The target is the arginine repressor from Ligilactobacillus.

Target sequence: MNRIARRELMEQLFADNKITTQEQLQQLLRSEGVEVTQATISRDMRILNIVKVSDQNGNTYYKQMKVEGEKNYERLFQEINDNVLGIQRINFINLIRTTVNSSYANILAAKLDDLELAEIAGTLAGNDTVVVFSKNEEDAEIVYKMIYEHMDGDLK

Starting minibinder sequence: SLFNFEELLEILKFFLRKLSSGGKGDPDYKLSMKEEDRKEIIEKLEKAIVEFEEVVKREREERNQ

The two are predicted to dock like this:
Amino acid sequence: MNRIARRELMEQLFADNKITTQEQLQQLLRSEGVEVTQATISRDMRILNIVKVSDQNGNTYYKQMKVEGEKNYERLFQEINDNVLGIQRINFINLIRTTVNSSYANILAAKLDDLELAEIAGTLAGNDTVVVFSKNEEDAEIVYKMIYEHMDGDLK
Amino acid sequence: SLFNFEELLEILKFFLRKLSSGGKGDPDYKLSMKEEDRKEIIEKLEKAIVEFEEVVKREREERNQ
């Protein structure tokens, strides 16, 4: 199965199941006749913008954030890797520090706005800082994980 | 963390001022937010600032003992 077909199957599995571990996902894929490594699963989940979130009882599960086209997310994630220097969540707010080159803070804020994510209530962008407001802490945690997962690994 | 608690408090107060003005008159900052969400976020931010002020006050008192 090629990677496009595999990722489509993964999206279907996340839509039809509450998946809490990568092992559970691997087992579901195996039941559909697909054998892949944990490394492949982890990479696919990042490409599909799937993040691990907590419910009100502290139980964790995987959720796919809204997707408006794989192309837009792919470029955004590479730009986050290259330009986001740090992120700090405070309650319902995410403070994102960026490079100052090409006014990237404003570029990031505009791209986040264009995605129209339900988890983002609004943005405020300066020269090297983007503030992302969410309506609650759970939504802010989701935004935090999306940004953090795509930051340069050396900055983590 | 990017900021200590005192810096965070000043940053939150700065954002409250920017949200309250609707981003008007500051060419260095661009606010993107629906009006009804802005009002809700302002109320949440005011409450968070009060709570943060108590945290900062307690830390100052502990350092001075």

All structures and binding outcomes here come from computed models of the complex, not from measurements.

The first variant makes two mutations in the starting binder, L8V and L31A. L8, in the first helix, rests against target I90, and L31, in the binder's strand, against target L124. Predicted affinity declines from that of the starting design, which remains the template, the best design so far on which each variant is built. V8 still reaches target I90 and adds L95, but A31 has no lasting contact. Lost hydrophobic cover over target L124 is a plausible cause, though the two mutations cannot be separated.

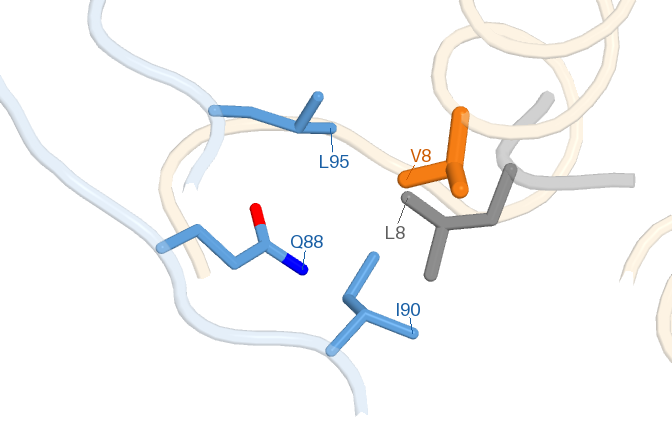
L8V beside target Q88, I90 and L95, with the old side chain in gray, the new one in orange and target residues in blue. The close-ups each come from a single predicted structure, whose polar contacts are dashed; the text follows the consensus of the predictions, so the two can differ.

F3Y changes a residue in the binder's N-terminal loop that lies against target L95 and makes a backbone hydrogen bond to Q88. Predicted binding goes up, and this variant becomes the template. Y3 keeps both interactions, while binder L2 gains contact with target R97. Tyrosine preserves the ring and adds a hydroxyl that may suit the polar surroundings.

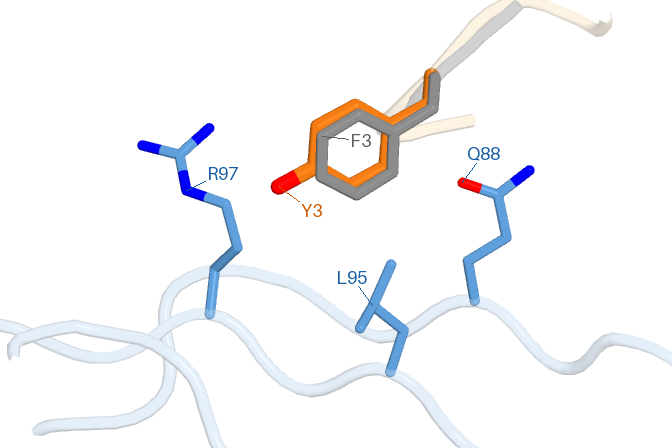
F3Y with target Q88, L95 and R97.

E40I replaces a glutamate in the binder's second helix that only grazes target K135. The variant's modelled binding is on par with that of the template, so the mutation is not kept. I40 makes no steady contact with the target, and the glutamate was probably contributing little.

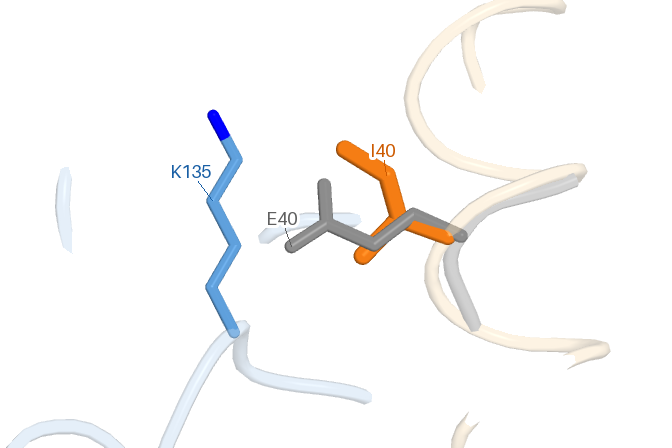
E40I near target K135.

I41D alters the next binder residue, which sits among target F92, A121 and F133. This variant is predicted to be strongly affinity-lowering and is set aside. The models give no reliable placement for the binder, so there are no new contacts to read. Burying a charge in a hydrophobic patch, without water or a counter-charge, is probably too costly.

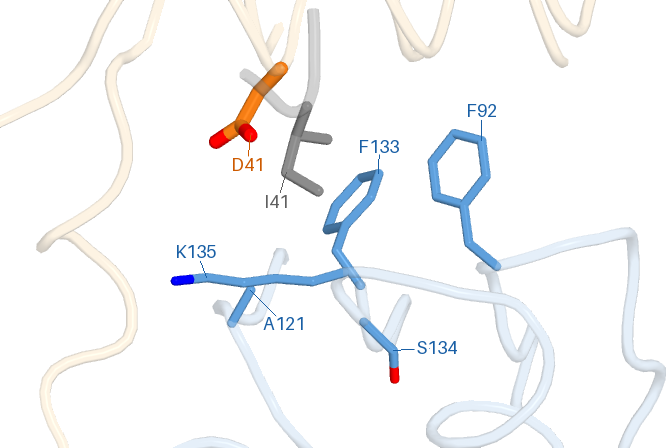
I41D laid onto the template's pose, with target F92, A121, F133, S134 and K135.

Y29S changes a binder loop residue that lies across target L124, A125 and G126. With the template as the baseline, it sharply lowers computed affinity. S29 holds no stable contact, and the backbone hydrogen bond between binder K30 and target A125 disappears. The ring may both cover the target surface and steady the start of the binder's strand.

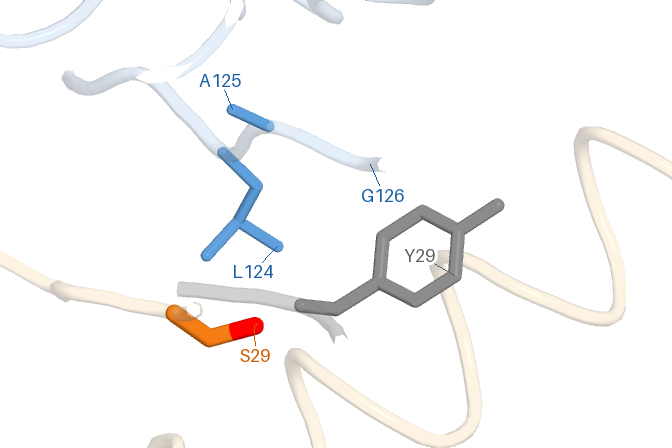
Y29S with target L124, A125 and G126.

I11V and S32P come together. Binder I11, in the first helix, touches target L95, while S32, in the strand, hydrogen-bonds to target D113 and pairs backbone to backbone with T123. The prediction is a steep decline from the template, with no dependable bound arrangement. Proline lacks both serine's hydroxyl and a backbone NH, so it likely disrupts strand pairing, though I11V may contribute.

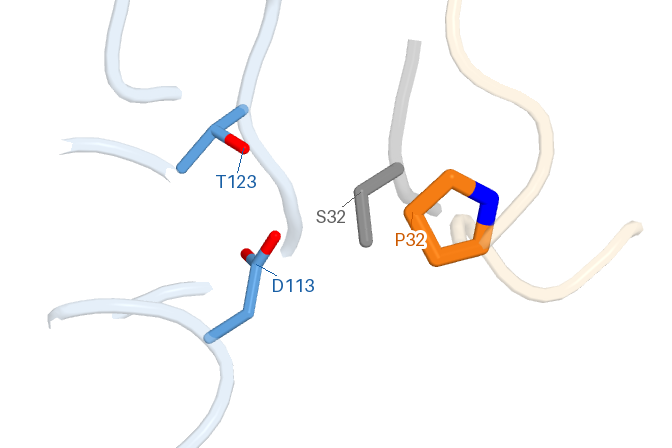
S32P laid onto the template's pose, with target D113 and T123.

L45K replaces a leucine in the binder's second helix that leans on target F92. Predicted binding goes down a long way. K45 finds no steady partner, and binder K44 also loses contact with F92. New contacts elsewhere, including a hydrogen bond from binder E51 to target N91, apparently cannot make up for the lost nonpolar cover on that ring.

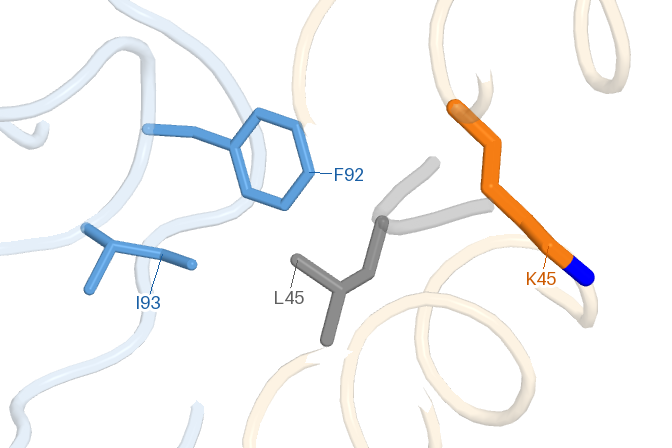
L45K with target F92 and I93.

E40D shortens the binder glutamate at the fringe of target K135. This variant's expected binding matches that of the template, which stays as it is. D40 has no persistent contact, and binder K44 loses its hydrogen bond to the backbone of target K135. Neither interaction seems decisive here.

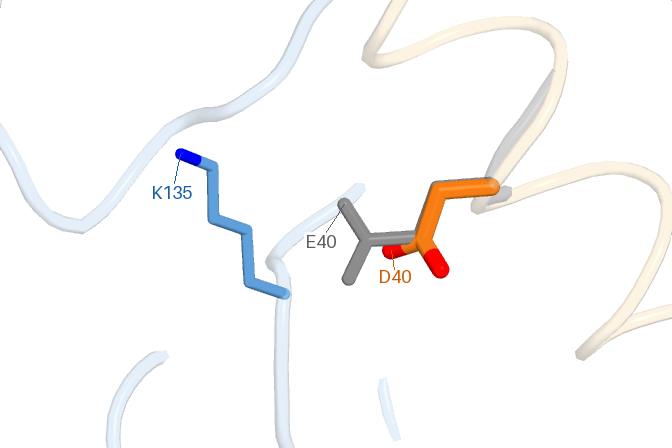
E40D near target K135.

Y29R and M33Y change the loops flanking the binder's strand, where Y29 covers target L124, A125 and G126, and M33 meets target A121, G122 and F133. The pair is computed to be severely affinity-lowering. R29 makes no sustained contact, and Y33 only brushes A121 and G122. Arginine may be a poor substitute for the flat ring, and a rigid tyrosine may not fit where flexible methionine does, but their shares of the loss are unknown.

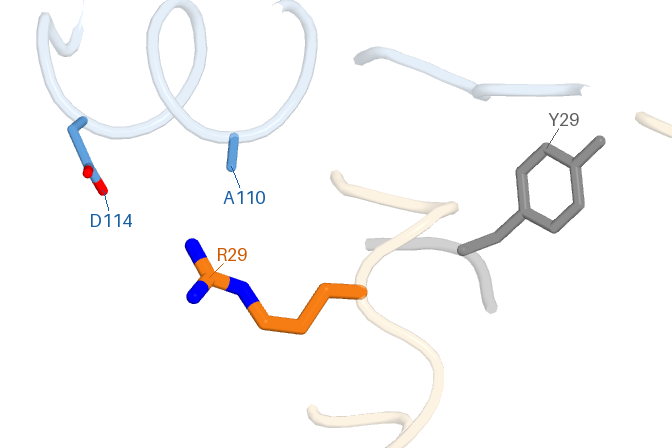
Y29R with the old binder laid onto the new pose, showing target A110 and D114.

D28G removes a binder loop side chain that skims target A125, G126 and N127. Relative to the template, it keeps predicted affinity at baseline and is not adopted. G28 stays in marginal contact with the same residues, which suggests that the aspartate side chain does little for binding.

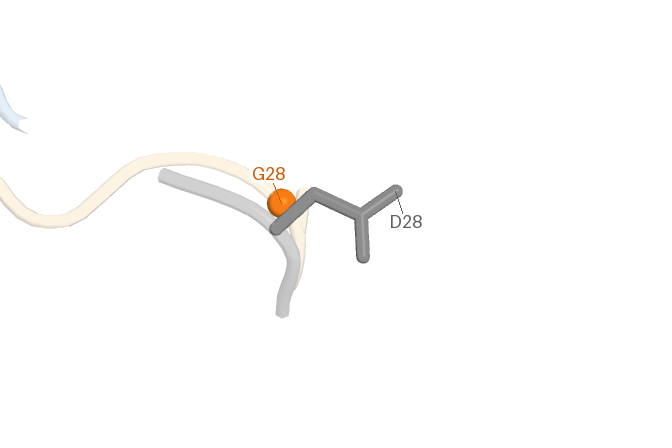
D28G, with no target residue close enough to be drawn.

Y29T and K30L alter the binder tyrosine over target L124, A125 and G126, and the strand residue whose backbone pairs with A125. Modelled affinity shows a large decline from the template. T29 retains only L124, and L30 touches target N106 but loses the backbone bond. That bond also vanishes with Y29S alone, so removing the ring could explain the result without any harm from K30L.

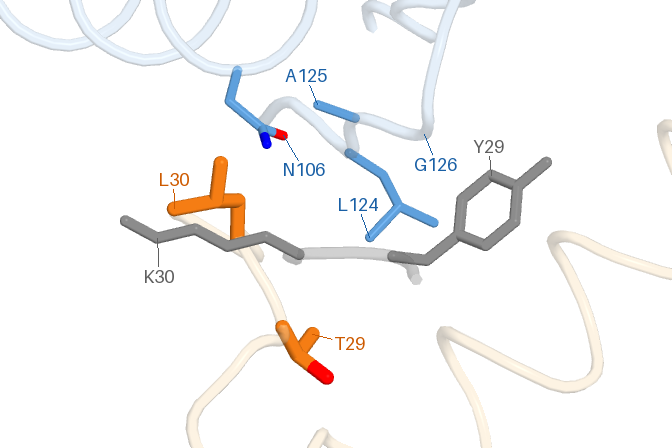
K30L and Y29T with target N106, L124, A125 and G126.

F15W enlarges a residue in the binder's first helix that contacts target L95, L124 and V131. Predicted binding goes down, and the template is unchanged. W15 keeps L124 and V131 but loses L95, while binder L2, L8 and Y29 each give up a contact. The bulkier indole may nudge the binder out of its close fit.

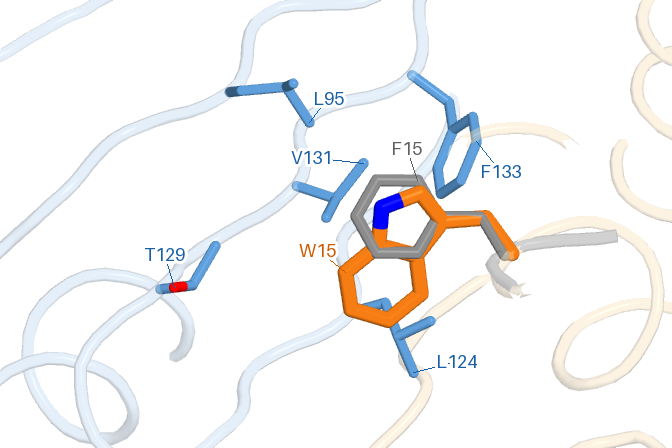
F15W among target L95, L124, T129, V131 and F133.

A48F puts a ring on the binder's second helix, where alanine scarcely reaches target N91 and F92. The variant's predicted binding is far stronger than that of the template, and it becomes the new template, carrying F3Y along. F48 settles against target I90 and N91, and binder S1 and Y3 gain contact with target Q88. The larger side chain probably fills space that alanine left empty.

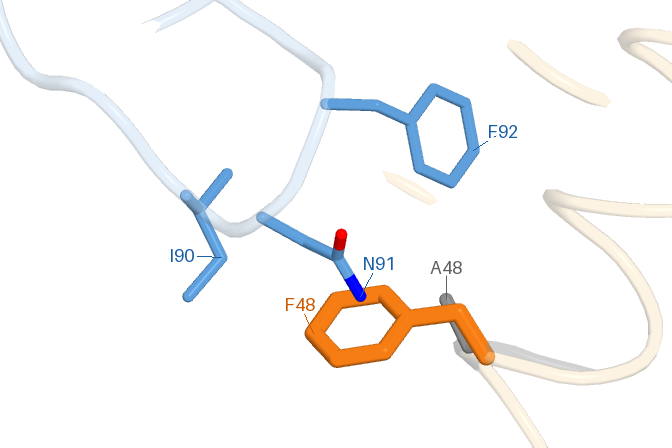
A48F with target I90, N91 and F92.

L31I changes the branching of the binder strand residue beside target L124. It is modelled as affinity-preserving and is not carried forward. I31 still touches L124, and small gains and losses elsewhere seem to cancel. Either aliphatic side chain appears able to cover this spot.

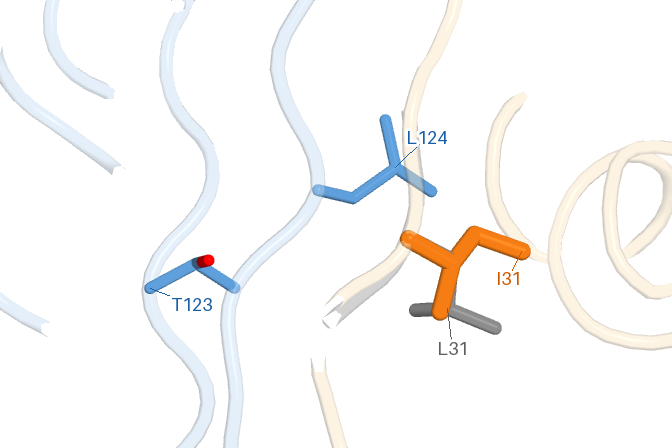
L31I with target T123 and L124.

F15L and K18I both lie in the binder's first helix, where F15 meets target L95, L124 and V131, and K18 rests on L124. With the template as the baseline, the pair raises predicted affinity, and both mutations join the template. L15 now contacts target I93, V131 and F133, while I18 stays on L124. Leucine may fit this hydrophobic surface better than a ring, and isoleucine may give L124 a more nonpolar partner, but neither is tested alone.

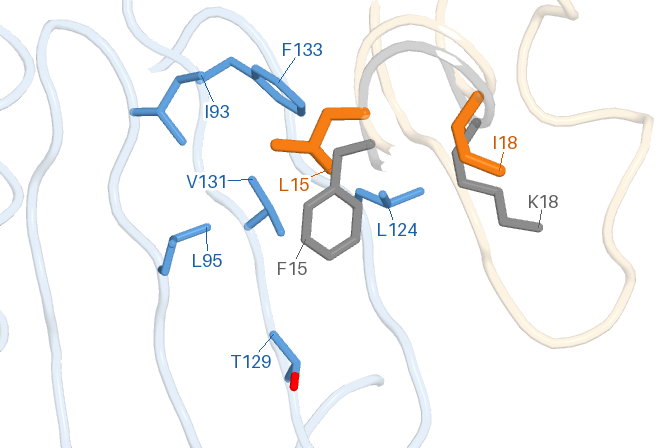
F15L and K18I among target I93, L95, L124, T129, V131 and F133.

D28G is now made on the updated template, where binder D28 again lies at the edge of target A125, G126 and N127. Computed binding stays put, and the aspartate is retained. Glycine makes the same faint contacts, in line with its earlier behaviour.

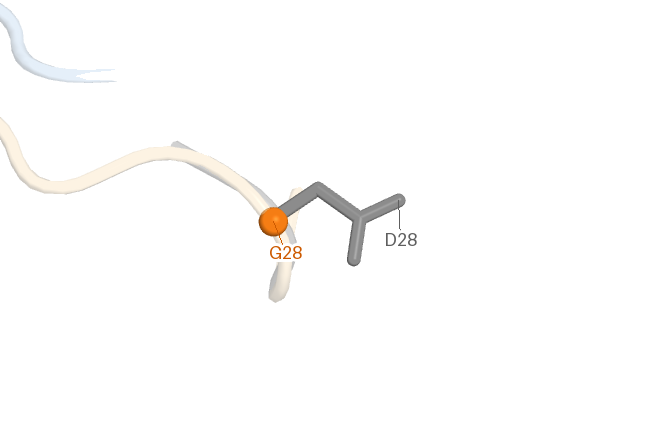
D28G on the updated template, with no target residue near enough to be shown.

S1T adds a methyl group to the binder's first residue, which lightly touches target Q88. This variant's predicted binding is level with that of the template, so serine stays. T1 is just as loosely engaged, probably because the chain end lies at the rim of the interface.

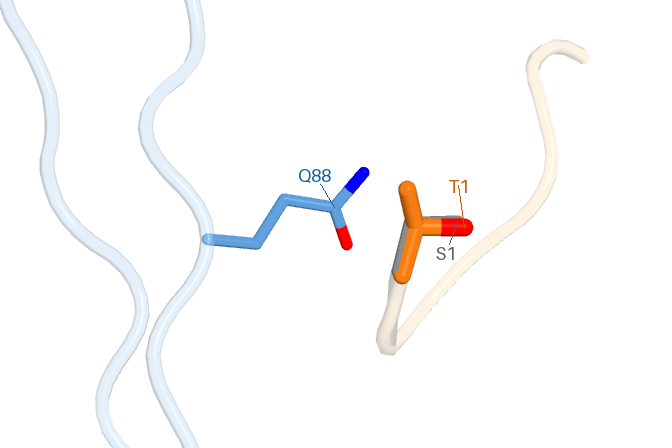
S1T near target Q88.

The best design overall carries F3Y, F15L, K18I and A48F. It is predicted to bind far better than the starting design, and its interface is modelled with confidence.

Final sequence: SLYNFEELLEILKFLLRILSSGGKGDPDYKLSMKEEDRKEIIEKLEKFIVEFEEVVKREREERNQ

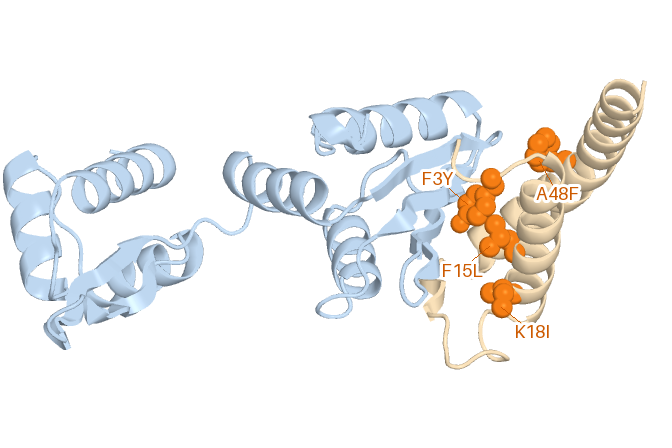
The whole final complex, with the target in pale blue, the binder in pale orange and the side chains that differ from the start as orange spheres.

The predictions favor a binder that covers the target's hydrophobic strands with two helices and pairs a short strand with target T123 and A125. That pairing uses the backbones of binder S32 and K30. Around it, the best design has tyrosine at 29 and leucine at 31 over target L124, with isoleucine serving equally at 31, and methionine at 33 against target A121, G122 and F133.

Toward the binder's N-terminus, the models prefer tyrosine to phenylalanine at 3, beside target Q88, L95 and R97. In the first helix they favor leucine at 15 together with isoleucine at 18, covering target I93, V131, F133 and L124. The second helix does best with hydrophobic side chains at 41 and 45 around target F92, and with phenylalanine at 48 reaching I90 and N91. Binder positions 1, 28 and 40 tolerate the substitutions tried.

The predictions argue against charged residues at binder positions 41 and 45, tryptophan at 15 and loss of the ring at 29. Alanine at 31, proline at 32 and tyrosine at 33 are also best avoided, though each is seen only alongside another mutation.